# Designing a nanobody against holo-[acyl-carrier-protein] synthase

How does a nanobody grip a surface crowded with lysines and arginines? These side chains end in positive charges but have long, greasy stems, so a binder can pair with the tips or pack against the stems, paying in either case for the water it displaces. Our site, on an alphaproteobacterial holo-[acyl-carrier-protein] synthase, spreads such residues across helix, strand and loop, with a few acidic and hydrophobic neighbours. The structures and binding effects described here, however plausible, are computed and not measured.

Target sequence: MVERETMIFGIGSDLFDIRRMSRILDLYGNKFTQRVFTQDEQLRSERRNNKAASYAKRFSAKEACAKALGTGFSHGITWRDFEVVSLPIGKPLMKVKGKALRLLKRLVPRKYETVVHLSMTDDYPWVQAFVIIEALSVDSS

Starting nanobody: QVQLVESGGGLVQVGGSLRLSCVVSGSIDNDYIIGWYRQAPGKRREMVADILPDGETDYAGSVKGRFTISRDNAKKTSYLQMNNVKPEDTGVYYCRLWNPQYYWGQGTQVTVSS

This is the structural model for those sequences.
């Protein structure tokens, strides 16, 4: 294994109260979920026993990623620019789209590969998400 | 899973043209960056060009004005049009896809002869 050059381009975290998500879902329902979450995220969250916790985790992950980028939800970057997806083994990843993807491309020099690390946890009533944006040198190995 | 298959490599005369293709297969949407990298013998792999889902492109300085990257989202294919090729363009050309994981093709050889 050849060591690759690495640097951290951004770090973001978010702490969120599941009970706040429950209230939002009760008041706005699919008006909120369709605006903030992708279709796949909605399908996954609606199948959970605790829908509010699932939505809260994904909401917190998007906020953490927006913080890691340094812009939040400004300059045309929206909630749906960030999508929590899963590997077949169940590991969550952050998929970046739209204007957020364009920004991420500009921040990380072309000689580097971008890795967006995502970790989520919950201990009722709290959820927490962490995002680290790492750049690794492109290596032939 | 996602696979990338390059084609179109071969022998080309200096000043000539060649078109590379990269077909993406597997269960994946179009929200990825796809691009081309190359590696000459004894050298490090270097970026050549990439293209975002919205069509925005980026080129290495050594190929700007000579190479054009494009993509056809319906066919899940990226193209690299290589014009006015030079001896220094010789190498193995790799297709790469990202979002959120990186995928590499096996590579296709391009050899520029005088």
């Amino acid at each position: 294994m050849v060591e690759r050059e690495t640097m951290i381009f951004g770090i973001g975290s978010d702490l969120f109260d599941i009970r706040r998500m429950s209230r939002i879902l009760d008041l706005y329902g699919n008006k909120f979920t369709q605006r903030v979450f992708t279709q796949d995220e909605q399908l996954r969250s609606e199948r959970r026993n605790n829908k509010a916790a699932s939505y809260a985790k994904r909401f917190s992950a998007k906020e953490a990623c927006a913080k890691a980028l340094g812009t939040g939800f400004s300059h045309g970057i929206t909630w749906r620019d960030f999508e929590v997806v899963s590997l077949p083994i169940g590991k969550p990843l952050m998929k970046v789209k739209g204007k957020a993807l364009r920004l991420l491309k500009r921040l990380v020099p072309r000689k580097y590969e971008t890795v967006v690390h995502l970790s989520m946890t919950d201990d009722y009533p709290w959820v927490q998400a962490f995002v680290i944006i790492e750049a690794l040198s492109v290596d032939s190995s | 899973q996602v696979q990338l298959v390059e084609s179109g490599g071969g022998l080309v005369q200096v000043g000539g043209s060649l078109r590379l293709s990269c077909v993406v297969s597997g269960s994946i949407d179009n929200d990825y960056i796809i691009g081309w990298y190359r590696q000459a013998p004894g050298k490090r792999r270097e970026m050549v060009a990439d293209i975002l889902p919205d069509g925005e492109t980026d080129y290495a300085g050594s190929v700007k004005g000579r190479f054009t990257i494009s993509r056809d989202n319906a066919k899940k294919t990226s193209y690299l049009q290589m014009n006015n090729v030079k001896p220094e363009d010789t190498g193995v050309y790799y297709c790469r896809l990202w979002n959120p994981q990186y995928y590499w093709g096996q590579g296709t050889q391009v050899t520029v002869s005088s």

Numbering runs sequentially along each chain, without an antibody numbering scheme. Every substitution is in the nanobody, and each candidate is built from and compared with the reference, the best design so far.

Candidate 1. Isoleucine 33 goes to lysine, glutamate 56 to serine and tyrosine 59 to lysine. The predicted interaction with the target suffers badly, and no reliable binding arrangement emerges. In the reference, Ile33 in CDR1 rests on the target's Leu101 and Lys105, Glu56 in CDR2 forms a salt bridge with the target's Arg102, and Tyr59 grazes its Arg110. Adding positive charge and removing an acid beside these basic residues probably causes repulsion, though no one substitution can be blamed.

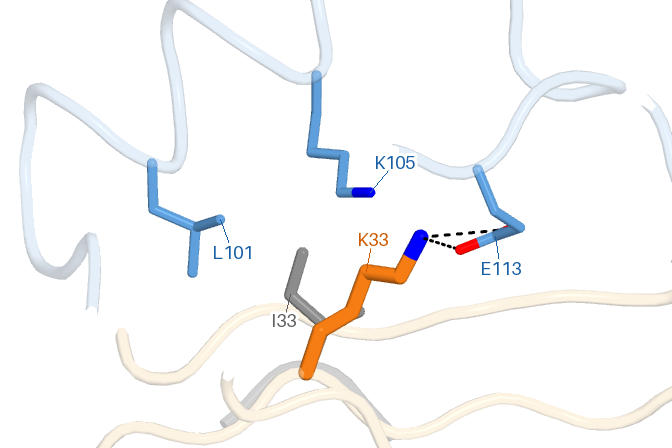
Isoleucine 33 to lysine beside target Leu101, Lys105 and Glu113, with the old side chain gray, the new one orange and target residues blue. Each close-up shows one of several predicted models, with close polar atoms joined by dashes; only those that persist from model to model count as bonds in the text.

Candidate 2. In CDR3, tryptophan 98 goes to arginine, asparagine 99 to aspartate and glutamine 101 to glutamate. According to the prediction, this variant binds far worse than the reference. Arg98 still hydrogen-bonds to the target's Thr114 but lacks tryptophan's packing against Leu101, Leu104 and Thr114. Asp99 trades a hydrogen bond to the target's Val96 backbone for a salt bridge with Lys95, while Glu101 stays against Leu93. The new polar contacts apparently cannot repay what is lost.

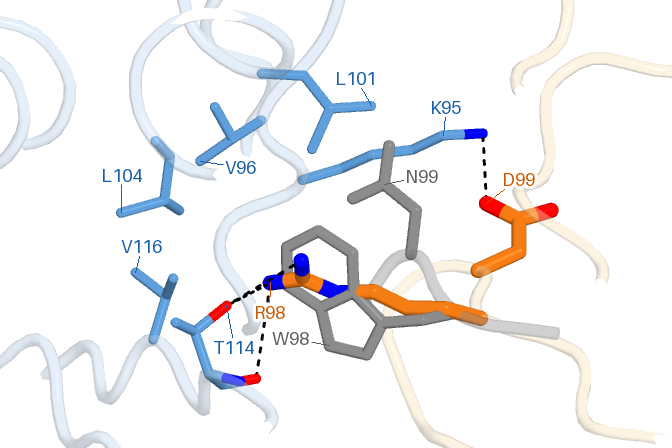
Tryptophan 98 to arginine and asparagine 99 to aspartate, with target Lys95, Val96, Leu101, Leu104, Thr114 and Val116.

Candidate 3. The effect of aspartate 50 to tyrosine on predicted binding is negative. Asp50 in CDR2 pairs with the target's Lys105, whereas tyrosine only leans against it. The nanobody's Asp58 also loses its salt bridge to that lysine, although it gains packing on the target's Arg110. A likely cost is that Lys105 is covered without a compensating charge.

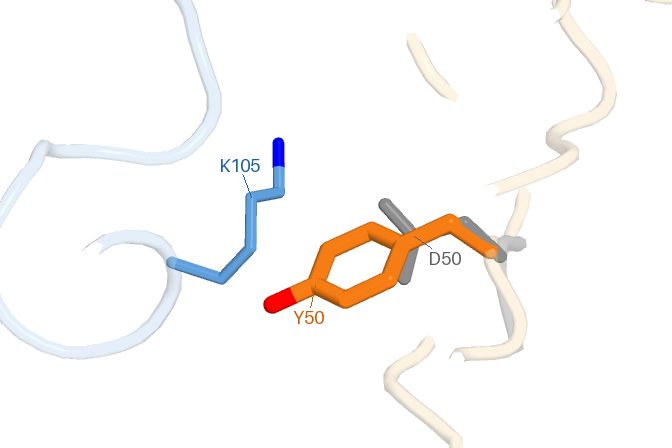
Aspartate 50 to tyrosine beside target Lys105.

Candidate 4. Here is the call for tyrosine 102 to asparagine: predicted binding is down. Tyr102 in CDR3 lies against the target's Glu113 and Thr114 and hydrogen-bonds to the Thr114 backbone. Asparagine keeps that bond and the Glu113 contact but no longer packs on Thr114. The smaller side chain seems to give up surface without offering a charge in return.

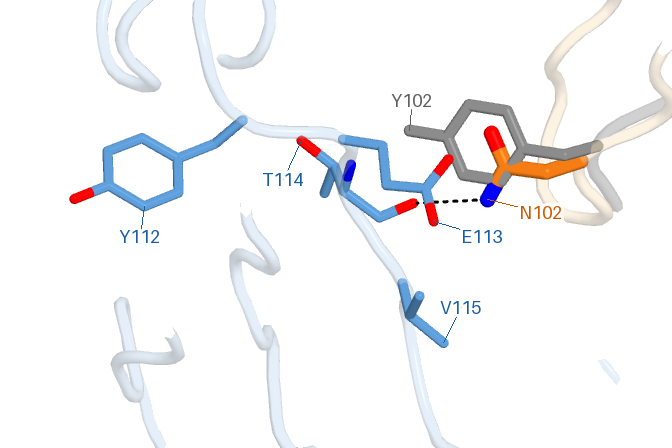
Tyrosine 102 to asparagine, with target Tyr112, Glu113, Thr114 and Val115.

Candidate 5. With isoleucine 33 to valine, proline 100 to threonine and tyrosine 102 to arginine, the modelled complex seems more tightly bound. The nanobody's Arg102 keeps the hydrogen bond to the target's Thr114 backbone and adds a salt bridge with Glu113. Val33 retains the target's Leu101 but releases Lys105, and Thr100 retains Lys95 but releases Leu93. Elsewhere, the nanobody's Asp31 gains a salt bridge with Lys95, while its Asp58 loses the one with Lys105. Pairing with Glu113 is an attractive explanation, but the substitutions arrive together and share the credit. All three carry forward in the new reference.

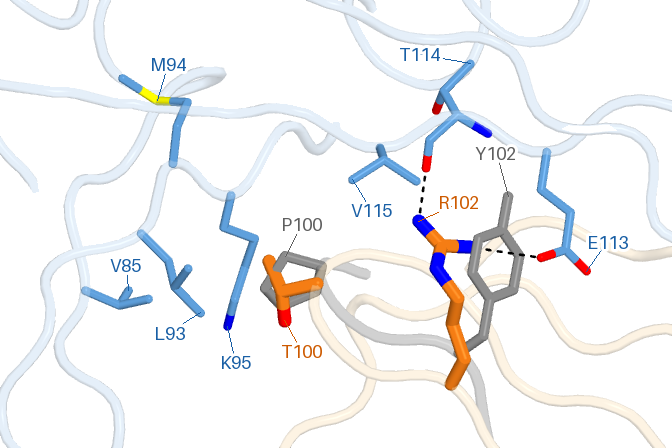
Tyrosine 102 to arginine and proline 100 to threonine, with target Val85, Leu93, Met94, Lys95, Glu113, Thr114 and Val115.

Candidate 6. Following aspartate 31 to serine, asparagine 99 to isoleucine and arginine 102 to proline, the target is expected to be bound far worse than by the reference. The model finds no convincing placement. The original residues supply salt bridges to the target's Lys95 and Glu113 and hydrogen bonds to its Val96 and Thr114 backbones. Serine and proline cannot replace the charges, and proline also restricts the loop, so several causes are plausible.

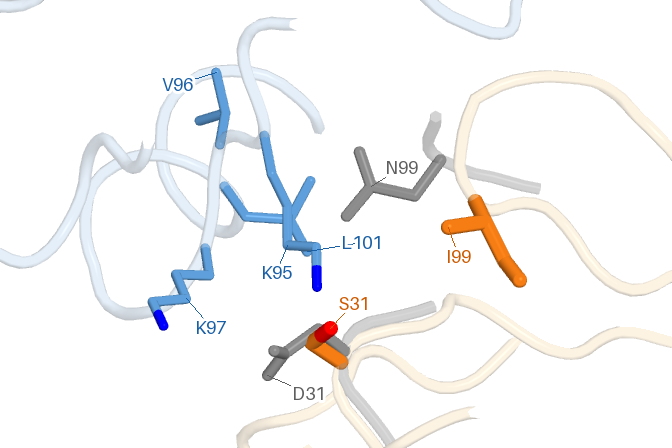
Aspartate 31 to serine and asparagine 99 to isoleucine, laid onto the reference pose near target Lys95, Val96, Lys97 and Leu101.

Candidate 7. Aspartate 58 goes to serine, tyrosine 59 to alanine and asparagine 99 to lysine. The computed interaction suffers severely, leaving the nanobody's position uncertain. In the reference, Asp58 pairs with the target's Arg110, Tyr59 makes a backbone hydrogen bond to that arginine, and Asn99 bonds to the Val96 backbone. Lys99 would bring positive charge close to the target's Lys95, which may contribute, but its effect is not isolated.

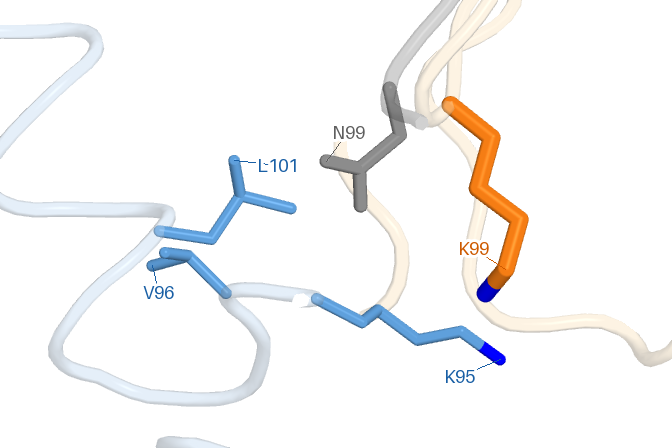
Asparagine 99 to lysine, laid onto the reference pose near target Lys95, Val96 and Leu101.

Candidate 8. According to the prediction, the arginine 96 to asparagine variant binds worse than the reference. Arg96 in CDR3 forms a salt bridge with the target's Glu113, while the short, neutral asparagine only brushes Lys105. The nanobody shifts, and its Tyr59 and Arg102 lose their hydrogen bonds to the target's Arg110 and Thr114. Arg96 therefore seems to help hold neighbouring contacts in register.

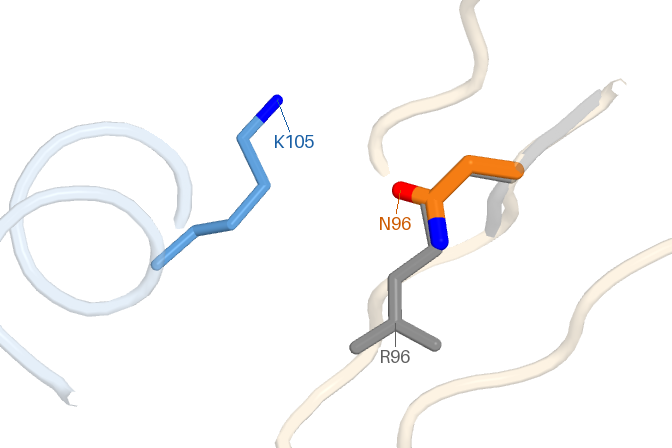
Arginine 96 to asparagine near target Lys105, with the old binder laid onto the new pose.

Candidate 9. The effect of aspartate 58 to glutamate on modelled binding is strongly negative. The longer acid forms salt bridges with the target's Lys105 and Arg110, where aspartate reaches only Arg110. However, the packing against Arg110 disappears, as does the backbone hydrogen bond from the nanobody's Tyr59. These losses hardly explain so large a drop, but they caution against judging a design by its salt bridges alone.

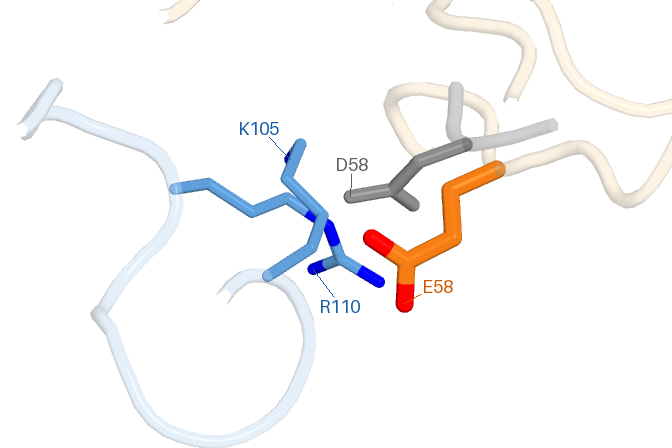
Aspartate 58 to glutamate, with target Lys105 and Arg110.

Candidate 10. Here is the call for aspartate 29 to alanine, aspartate 31 to glutamine and threonine 100 to glutamine: predicted binding is sharply down. No dependable complex is found. In the reference, both CDR1 aspartates pair with the target's Lys95, and Thr100 rests against it. Neutralizing them probably leaves that lysine without a partner, though Gln100 may add a penalty of its own.

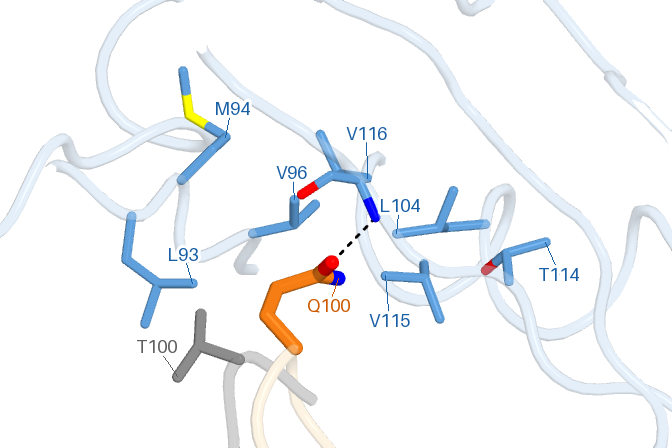
Threonine 100 to glutamine, with target Leu93, Met94, Val96, Leu104, Thr114, Val115 and Val116.

Candidate 11. With tryptophan 98 to lysine, the modelled complex seems much more loosely bound. In the current reference, the tryptophan ring lies against the target's Lys105, Glu113 and Thr114. Lysine loses this packing and sets its own positive charge near Lys105. The nanobody's Tyr59 and Arg102 lose their hydrogen bonds too, and a restored salt bridge from its Asp58 to Lys105 does not compensate. Both lost bulk and repulsion may matter.

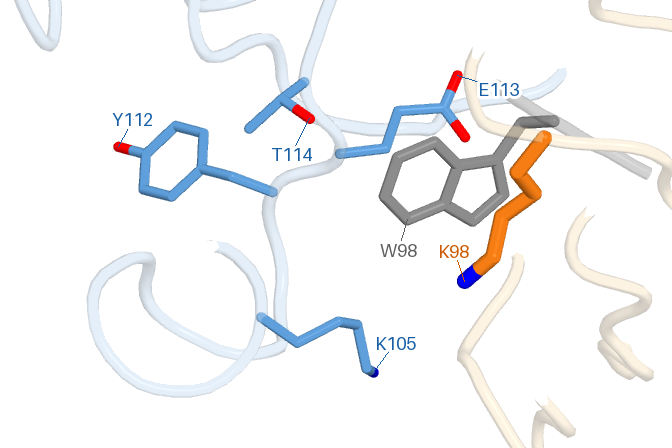
Tryptophan 98 to lysine, with target Lys105, Tyr112, Glu113 and Thr114.

Candidate 12. Following arginine 102 to alanine, the target is predicted to be bound far worse than by the reference, with no trustworthy pose. A methyl group cannot reproduce arginine's salt bridge with the target's Glu113, and the hydrogen bond to the Thr114 backbone is no longer assured. This single substitution shows that the reference relies on Arg102, although it does not prove that arginine caused the gain in candidate 5.

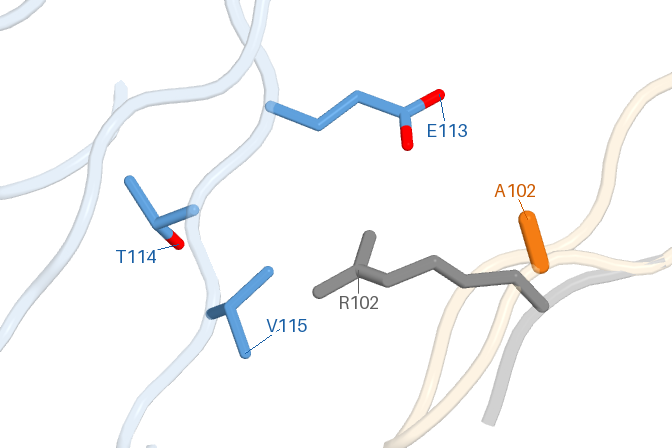
Arginine 102 to alanine, laid onto the reference pose near target Glu113, Thr114 and Val115.

Candidate 13. The predicted interaction between the target and the aspartate 54 to tryptophan variant suffers. Asp54 in CDR2 forms a salt bridge with the target's own Arg102, whereas tryptophan lies against that arginine and Gly98. Contacts also appear elsewhere, with the target's Lys105 and Val115. Even so, charge pairing appears to be worth more here than added surface.

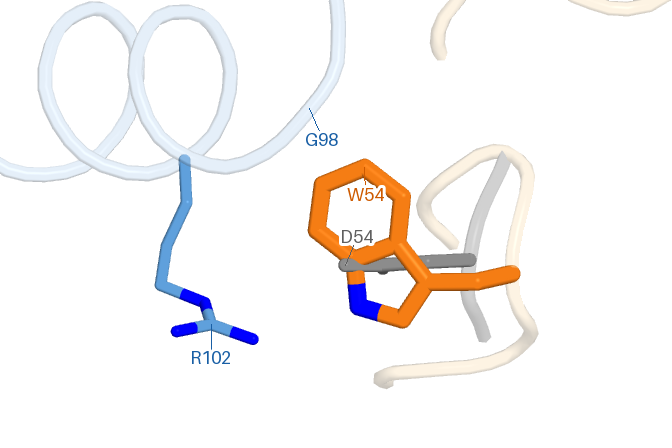
Aspartate 54 to tryptophan, with target Gly98 and Arg102.

Candidate 14. According to the prediction, the tryptophan 98 to glutamate variant binds far worse than the reference. The model cannot settle on a bound arrangement. An acid might suit the target's Lys105, but it would also sit near Glu113 and cannot replace the ring's packing. Since both lysine and glutamate fare poorly here, the missing broad, nonpolar surface is the likeliest common cause.

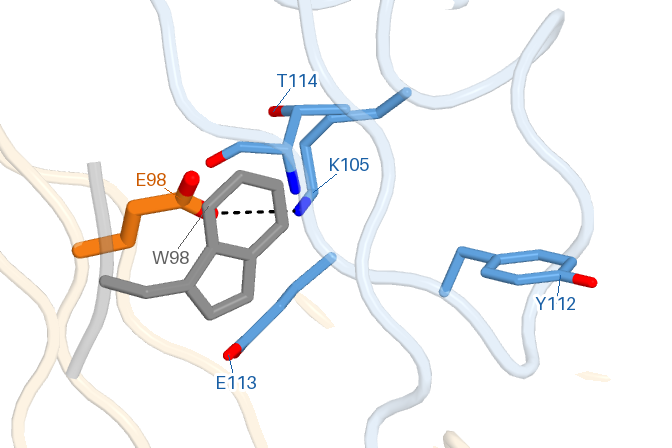
Tryptophan 98 to glutamate, with target Lys105, Tyr112, Glu113 and Thr114.

Candidate 15. The effect of aspartate 58 to phenylalanine on predicted binding is positive. Phe58 gives up the salt bridge with the target's Arg110 and settles against Lys105 and Arg106, whose long stems suit an aromatic ring. The nanobody's Asp50 now packs on Lys105 while still pairing with it, and Tyr59 keeps the backbone hydrogen bond lost with Glu58. In the framework, Tyr37 gains a hydrogen bond to the target's Glu113 and Met47 meets Lys111, while Thr100 in CDR3 leaves Lys95. Unlike Tyr50, this ring adds packing without depriving Lys105 of its acid, which may explain the difference. It becomes the reference.

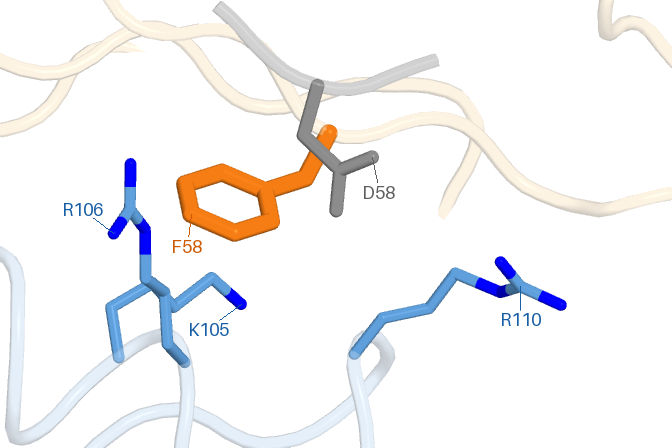
Aspartate 58 to phenylalanine, with target Lys105, Arg106 and Arg110.

Candidate 15 is the best design overall. It carries Val33, Phe58, Thr100 and Arg102, has a confidently modelled interface, and is predicted to bind far better than the starting nanobody.

Final nanobody: QVQLVESGGGLVQVGGSLRLSCVVSGSIDNDYVIGWYRQAPGKRREMVADILPDGETFYAGSVKGRFTISRDNAKKTSYLQMNNVKPEDTGVYYCRLWNTQRYWGQGTQVTVSS

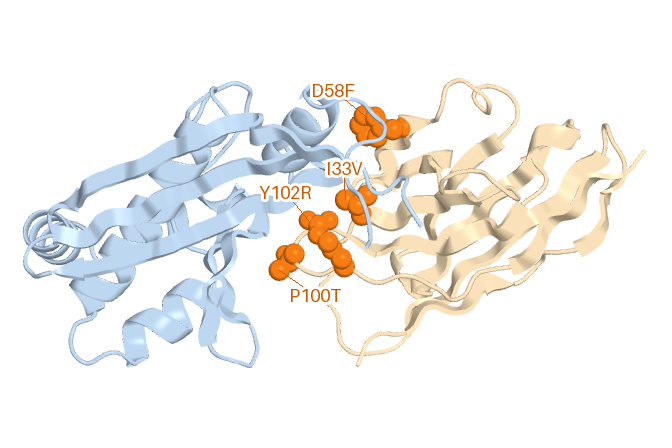
The whole final complex, with the target pale blue, the nanobody pale orange and side chains that differ from the start as orange spheres.

What, then, does this target want? The predictions favor a CDR3 with arginines at 96 and 102 facing the target's Glu113, and tryptophan at 98 covering Lys105, Glu113 and Thr114. In CDR2, they favor acids at 50 and 54 for the target's Lys105 and Arg102, and phenylalanine at 58 against Lys105 and Arg106. The nanobody's Asp29, Asp31, Glu56, Tyr59 and Asn99 also look worth keeping, although they are only ever changed in combination.

The predictions disfavor a charge at nanobody position 98, short neutral residues at 96 or 102, aromatic rings at 50 or 54, and a longer acid at 58. Overall, they favor giving the target's key charges their partners and then packing against the stems, while preserving the backbone hydrogen bonds at its Val96, Arg110 and Thr114.